Nanobody recognition of an MqsR family toxin from Leptospira

The starting design is a 119-residue nanobody set against a Leptospira toxin of the MqsR family, part of a type II toxin-antitoxin system. Every structure and binding effect described here is a computational prediction, not a measurement.

Target sequence: MKSRKPRFSLERIRDLIRSGNVVVTSTAQKDALEEFGLSEDEVKEEVLKLSSANFVESAPSKNFPGDYLDVYKQFIVGCKEEAYIKLQIREDFGVIVSFHLFGRM

Starting nanobody: QVQLQESGGGLVQAGGSLRLSCAASGISLKDSVIAWYRQTPGKQRERIAIILNESNSKYVDSVKGRFTISRDDAKNTMYLQMNSLIPEDTAVYYCNLYRFTSDGSERFWGRGTQVTVSS

Residues are numbered sequentially along each chain, without an antibody numbering scheme. The nanobody's V33, I50, L52, Y98 and F100 gather around target F93, on a strand surface that includes V23 and V95. In CDR3, D103 hydrogen-bonds to the target's S61–N63 loop, S102 to target K86 and S105 to target R90. The nanobody's R47 and R107 form salt bridges with target E91, while its D31 and N56 hydrogen-bond to target S26 and G20, respectively. Mutations are always in the nanobody, and the starting design is the first lead.

1. As a variant of the starting design, N53S with T101D is predicted to be a stronger binder. In CDR3, T101 only grazes target V97, whereas D101 hydrogen-bonds to target N63 and rests against F64. D103 gives up one bond to N63, and S53 in CDR2 makes no lasting contact. A carboxylate suits the asparagine's amide, making D101 the likelier contributor, though it is not tested alone. Both mutations are kept.

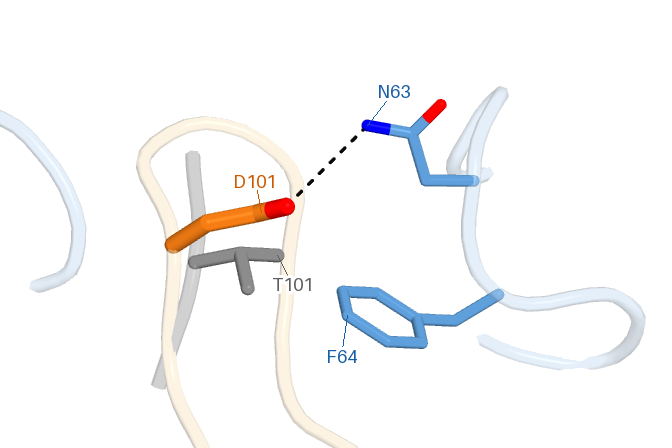
T101D beside target N63 and F64, with the old side chain gray, the new one orange and target residues blue. Here and below, any dashes link polar atoms that lie close in one sampled model; some don't hold up in repeat predictions, and the text doesn't count them.

2. Relative to the current lead, R99D with S105Q weakens the predicted association. Position 99 has no stable contact either way. S105 hydrogen-bonds to target Q88 and R90 and, through its backbone, to D67, while Q105 merely leans on R90. D103 also loses a bond to target S61. The short serine probably fits this polar site better, and the lead stands.

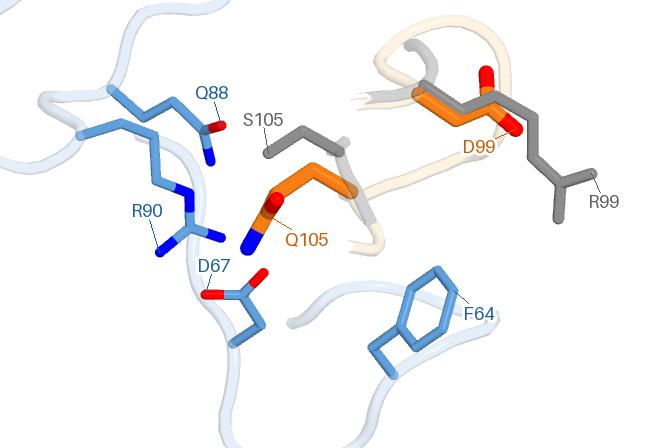
S105Q and R99D with target F64, D67, Q88 and R90.

3. Next come V33R and I50L, and the computed verdict is a large loss. V33 in CDR1 lies against target V23; R33 instead reaches F93 and forms a salt bridge with E91. L50 loses the isoleucine's contact with target F93, and L52 parts from V23. Putting a long, charged side chain into this hydrophobic cluster may cost more than the salt bridge returns. Neither mutation is kept.

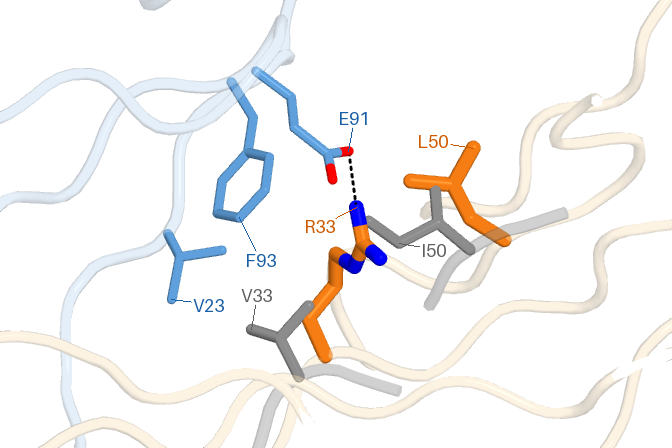
V33R and I50L with target V23, E91 and F93.

4. By the model's reckoning, the Y98I, D101G and E106D variant is a weaker binder than the current lead. Y98 covers target R90 and F93, but I98 only brushes F93. G101 surrenders the bond to target N63 and the contact with F64, from which the shorter D106 also withdraws. The thinner hold on that loop is a plausible cause, and the variant is dropped.

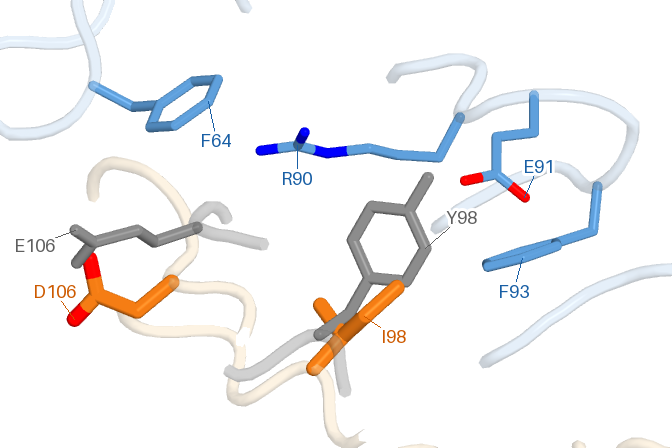
Y98I and E106D with target F64, R90, E91 and F93.

5. With Y98F, F100N and G104N, the interaction is expected to be strongly disfavoured. F100 spans target T25, F93 and V95, whereas the small, polar N100 retains only T25. F98 also leaves target F93. N104 gains a hydrogen bond to target N63, but D103 loses its hold on S61. Both the hydrophobic cluster and the loop contacts appear to suffer, and the lead is unchanged.

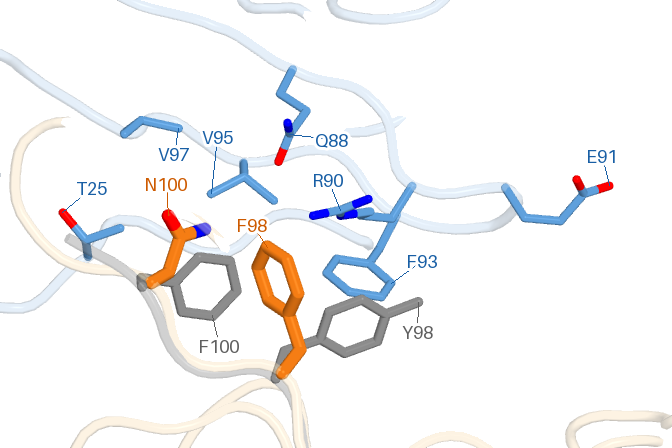
F100N and Y98F with target residues including T25, R90, F93 and V95.

6. As a variant of the current lead, D31G with S55D and S102D is a stronger binder in the model. G31 gives up a hydrogen bond to target S26, D55 has no lasting contact, and D102 keeps the serine's backbone bonds to target K86 and S98. F100 gains contact with target V23. These contacts do not clearly explain the gain, though an acid near target K86 may help electrostatically. All three mutations are carried forward.

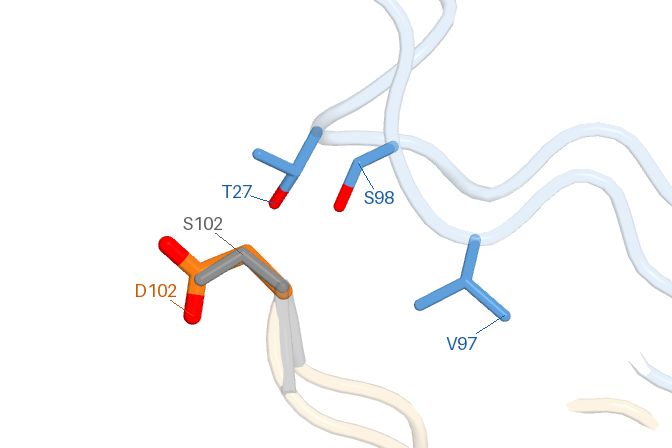
S102D with target T27, V97 and S98.

7. Relative to the current lead, K30D with I34V leaves the predicted association about the same. Neither CDR1 position holds a stable contact with the target before or after, which probably explains why even a charge reversal is tolerated. The lead stays as it is.

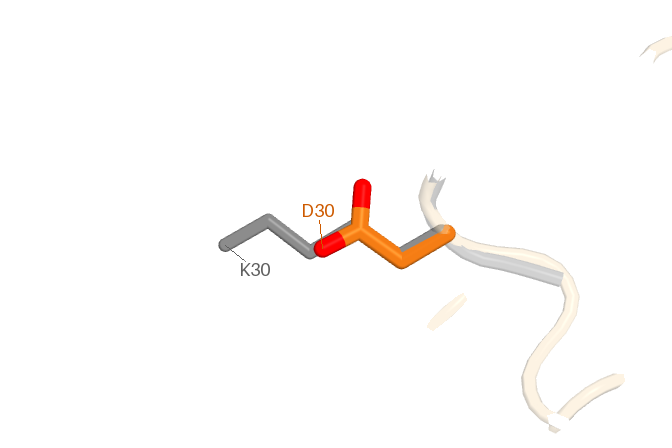
K30D, with no target residue close enough to be drawn.

8. For Y98E, D102E and D103N, the predicted verdict is a large loss. E98 forms a salt bridge with target R90 but leaves F93. The longer E102 reaches target H100 and R104, yet loses its backbone bond to S98 and approaches the target's negatively charged D31. N103 keeps backbone bonds to the S61–N63 loop but loses the side-chain bond to target S61, and D101 releases N63. The new salt bridges seem not to compensate, and the set is discarded.

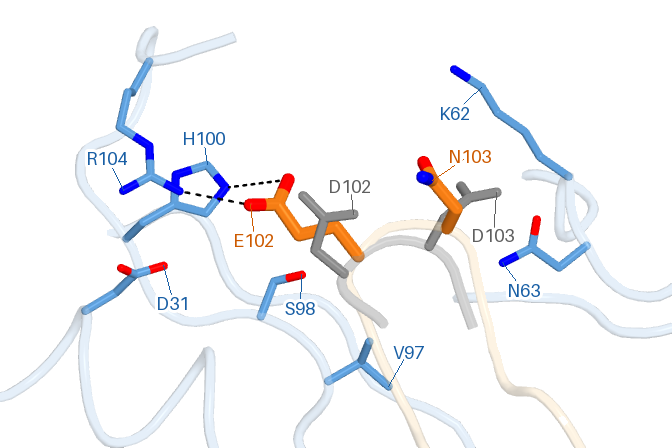
D103N and D102E with target residues including D31, K62, N63, H100 and R104.

9. By the model's reckoning, Y98W with G104T binds more weakly than the current lead. W98 adds target E91 to the tyrosine's contacts. G104 lies lightly against several target residues, whereas T104 presses on N63. Meanwhile D101 loses its bond to target N63, and D102 its bond to K86. A side chain at 104 may push these neighbours out of place. Neither mutation is retained.

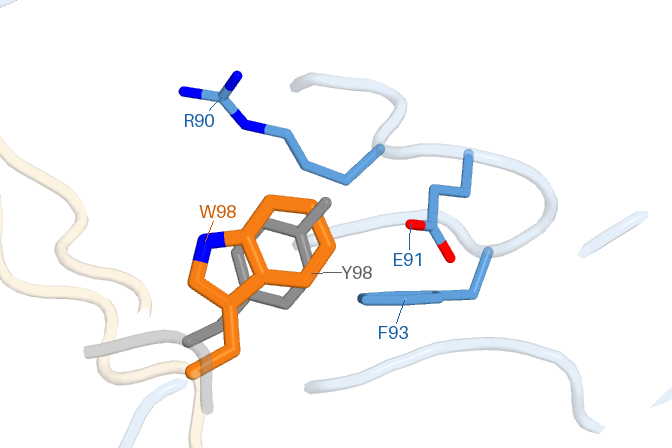
Y98W with target R90, E91 and F93.

10. Under V33I, I50V and D103N, the predicted interaction is strongly disfavoured. I33 touches target F93 as well as V23, while V50 falls short of F93. N103 again loses the side-chain bonding that aspartate makes to the target's S61–N63 loop. The neutral amide, a poorer hydrogen-bond acceptor than a carboxylate, is the chief suspect because it also features in trial 8. The lead is unchanged.

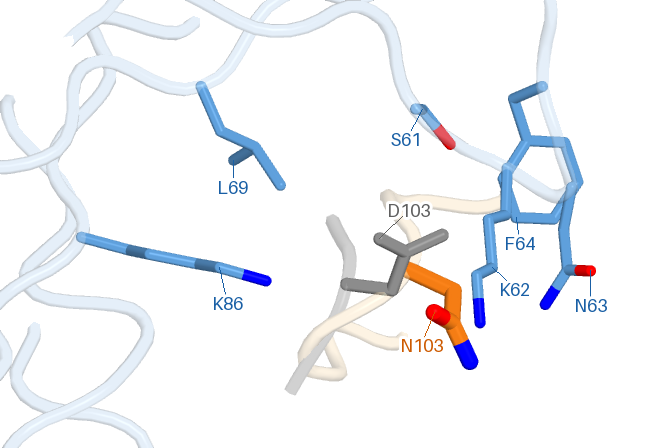
D103N with target residues including S61, K62, N63 and K86.

11. As a variant of the current lead, K58R with D101Y and S105F is predicted to be a weaker binder. In CDR2, R58 adds hydrogen bonds to target G20 and N21 to the lysine's bond with S19. Y101 keeps contact with target F64 but loses the bond to N63, and F105 lies against target D67 and R90 without the serine's hydrogen bond. Small polar residues seem to suit these CDR3 sites better than rings. The variant is set aside.

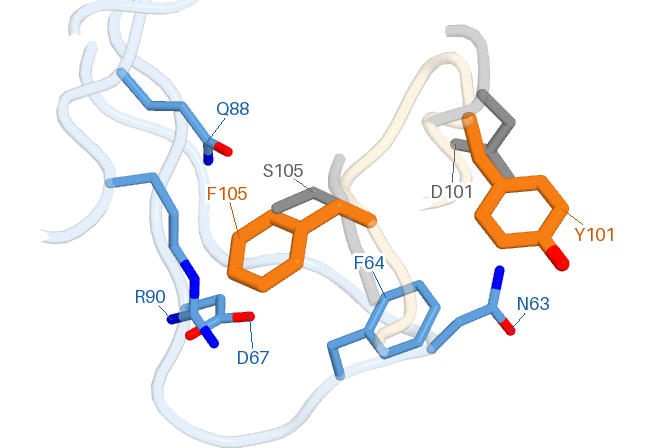
S105F and D101Y with target N63, F64, D67, Q88 and R90.

12. Relative to the current lead, K58F with R107Y greatly weakens the computed association. F58 rests on target G20 and N21 but cannot donate the lysine's hydrogen bond to the S19 backbone. Y107 loses the salt bridge to target E91 and finds no other partner. Two polar contacts vanish together, so neither loss can be singled out as the cause. The lead stands.

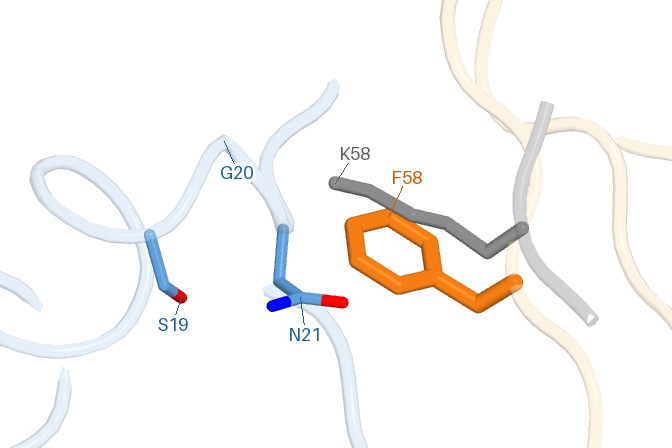
K58F with target S19, G20 and N21.

13. The combination of I34V, Y98I and D102R brings a predicted loss. V34 stays clear of the target, and I98 only skims target R90 and F93. R102 touches target T27 and pairs with target D31, but it forfeits the backbone bonds to K86 and S98 and brings its positive charge near target R104. Those lost bonds and that repulsion are plausible costs. None of the three is kept.

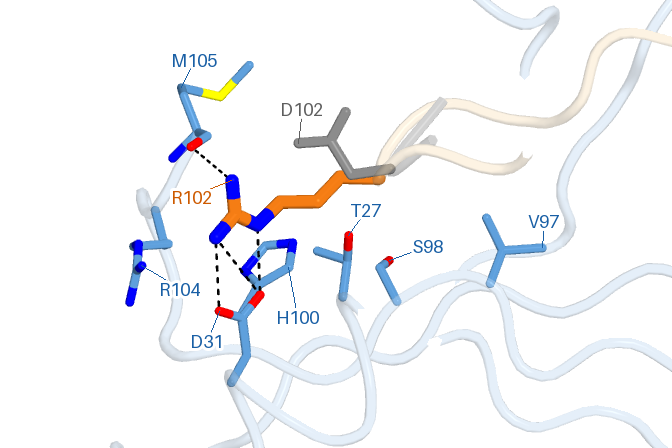
D102R with target residues including T27, D31, S98 and R104.

14. By the model's reckoning, the I50V, Y98V and R107E variant is a stronger binder than the current lead. V50 loses contact with target F93, while V98 keeps F93 but releases R90. E107 gives up the salt bridge to target E91 and sits lightly beside R90, and framework Y37 loses its bond to E91. The contacts do not explain the gain, although an acid may be more comfortable than arginine near target R90. All three mutations enter the lead.

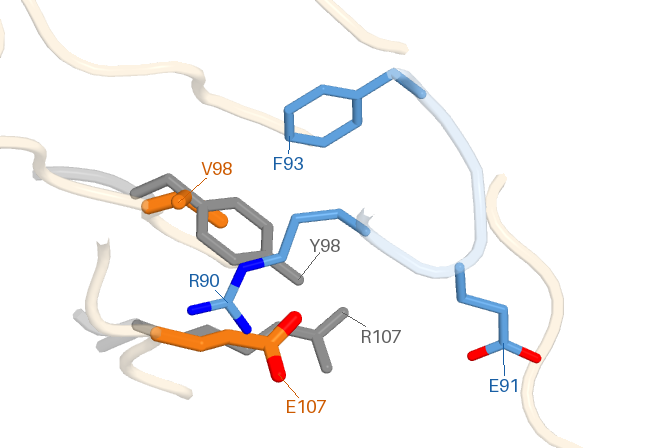
Y98V and R107E with target R90, E91 and F93.

15. With V98E, D102W and D103I, the interaction is expected to be strongly disfavoured. The model cannot place the variant reliably, so its contacts are unknown. The mutations put a charge beside target F93, a bulky ring where D102 bonds to target K86 and S98, and a nonpolar side chain at the S61–N63 loop. Any of these could be responsible, and all are rejected.

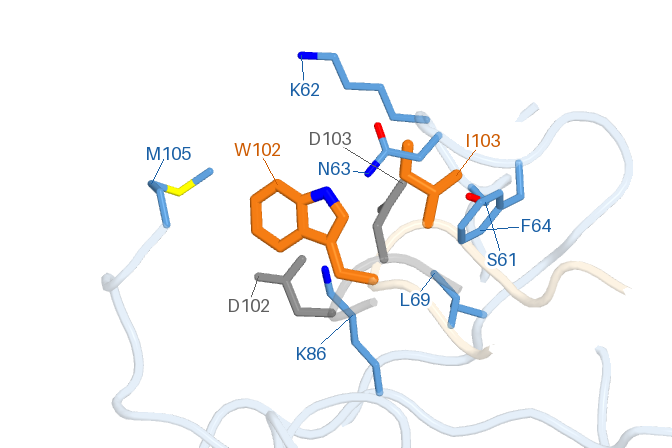
D103I and D102W laid onto the earlier design's pose, with target residues including S61, K62, N63 and K86.

16. As a variant of the current lead, N56Y with R99M and G104F is predicted to be a far weaker binder. No dependable binding geometry emerges. In the lead, N56 hydrogen-bonds to the target's G20 backbone, R99 grazes F64, and G104 lies close to target residues including L69, Q88 and V97. A phenyl ring probably has little room in the glycine's place. The lead is retained.

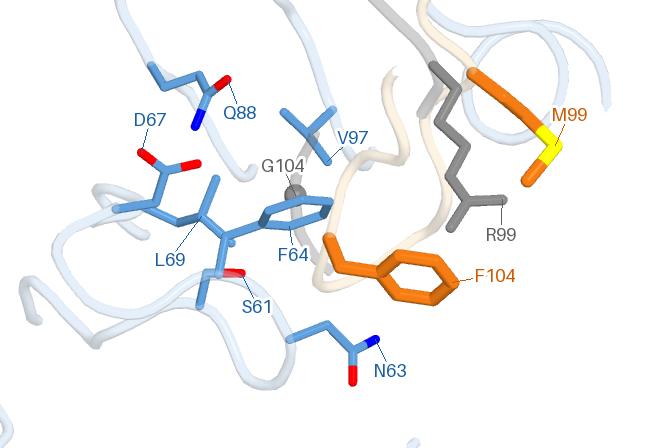
G104F and R99M with target residues including F64, L69, Q88 and V97.

17. Relative to the current lead, L52I with D103V greatly weakens the predicted association. The variant's placement is again uncertain. Isoleucine changes the branching of a leucine that fits against target N21, V23 and F93, and valine removes the carboxylate that bonds to the S61–N63 loop. The latter is the more drastic change and the likelier cause. Neither is kept.

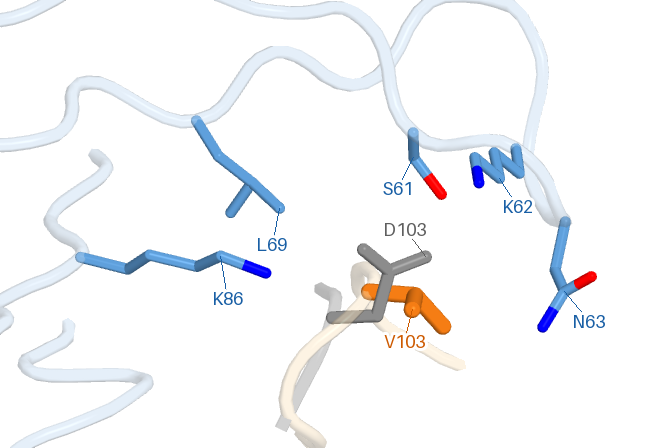
D103V with target S61, K62, N63, L69 and K86.

18. For N56Q, D103E and G104S, the computed verdict is a large loss, with no trustworthy model of the complex. Q56 lengthens the side chain that bonds to target G20, E103 keeps its charge but extends it by one carbon, and S104 adds bulk in a close space. Exact reach may matter as much as chemical class, though the three effects cannot be separated. The lead is unchanged.

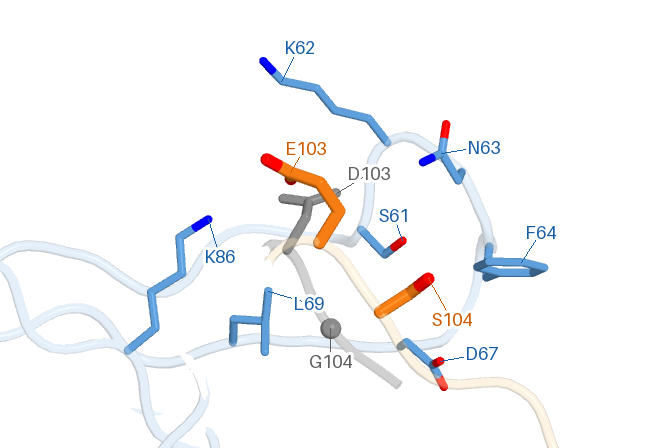
D103E and G104S with target residues including S61, K62, N63 and L69.

The best design overall is the lead from trial 14, carrying D31G, I50V, N53S, S55D, Y98V, T101D, S102D and R107E. It is predicted to bind far better than the starting design, and its interface is modelled with confidence.

Final nanobody: QVQLQESGGGLVQAGGSLRLSCAASGISLKGSVIAWYRQTPGKQRERIAVILSEDNSKYVDSVKGRFTISRDDAKNTMYLQMNSLIPEDTAVYYCNLVRFDDDGSEEFWGRGTQVTVSS

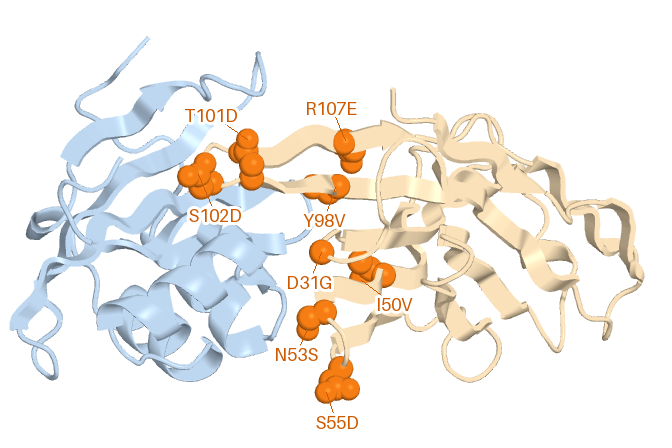
The whole final complex, with the target pale blue, the nanobody pale orange and side chains that differ from the start as orange spheres.

The predictions favour a binder that covers a hydrophobic patch and fits a neighbouring polar surface closely, although every trial combines mutations, so preferences at single positions remain inferences. Over target V23, F93 and V95, they favour nonpolar side chains: the nanobody's V33, L52, V98 and aromatic F100. At the edge of this patch, N56 and K58 supply hydrogen bonds to the backbone of target G20 and S19.

On the polar surface, they favour short acids at nanobody positions 101 to 103. D101 bonds to target N63, D102 offers its backbone to target K86 and S98, and D103 grips the S61–N63 loop. Glycine at 104 leaves room, serine at 105 bonds to target Q88 and R90, and E106 rests against target F64. Every variant that replaces D103, G104 or S105 is predicted to bind more weakly.

The changes to avoid are charged or polar residues within the hydrophobic cluster and longer or bulkier side chains from 101 to 105. A new salt bridge does not by itself bring a predicted gain, and the nanobody's original bridge from R107 to target E91 appears dispensable.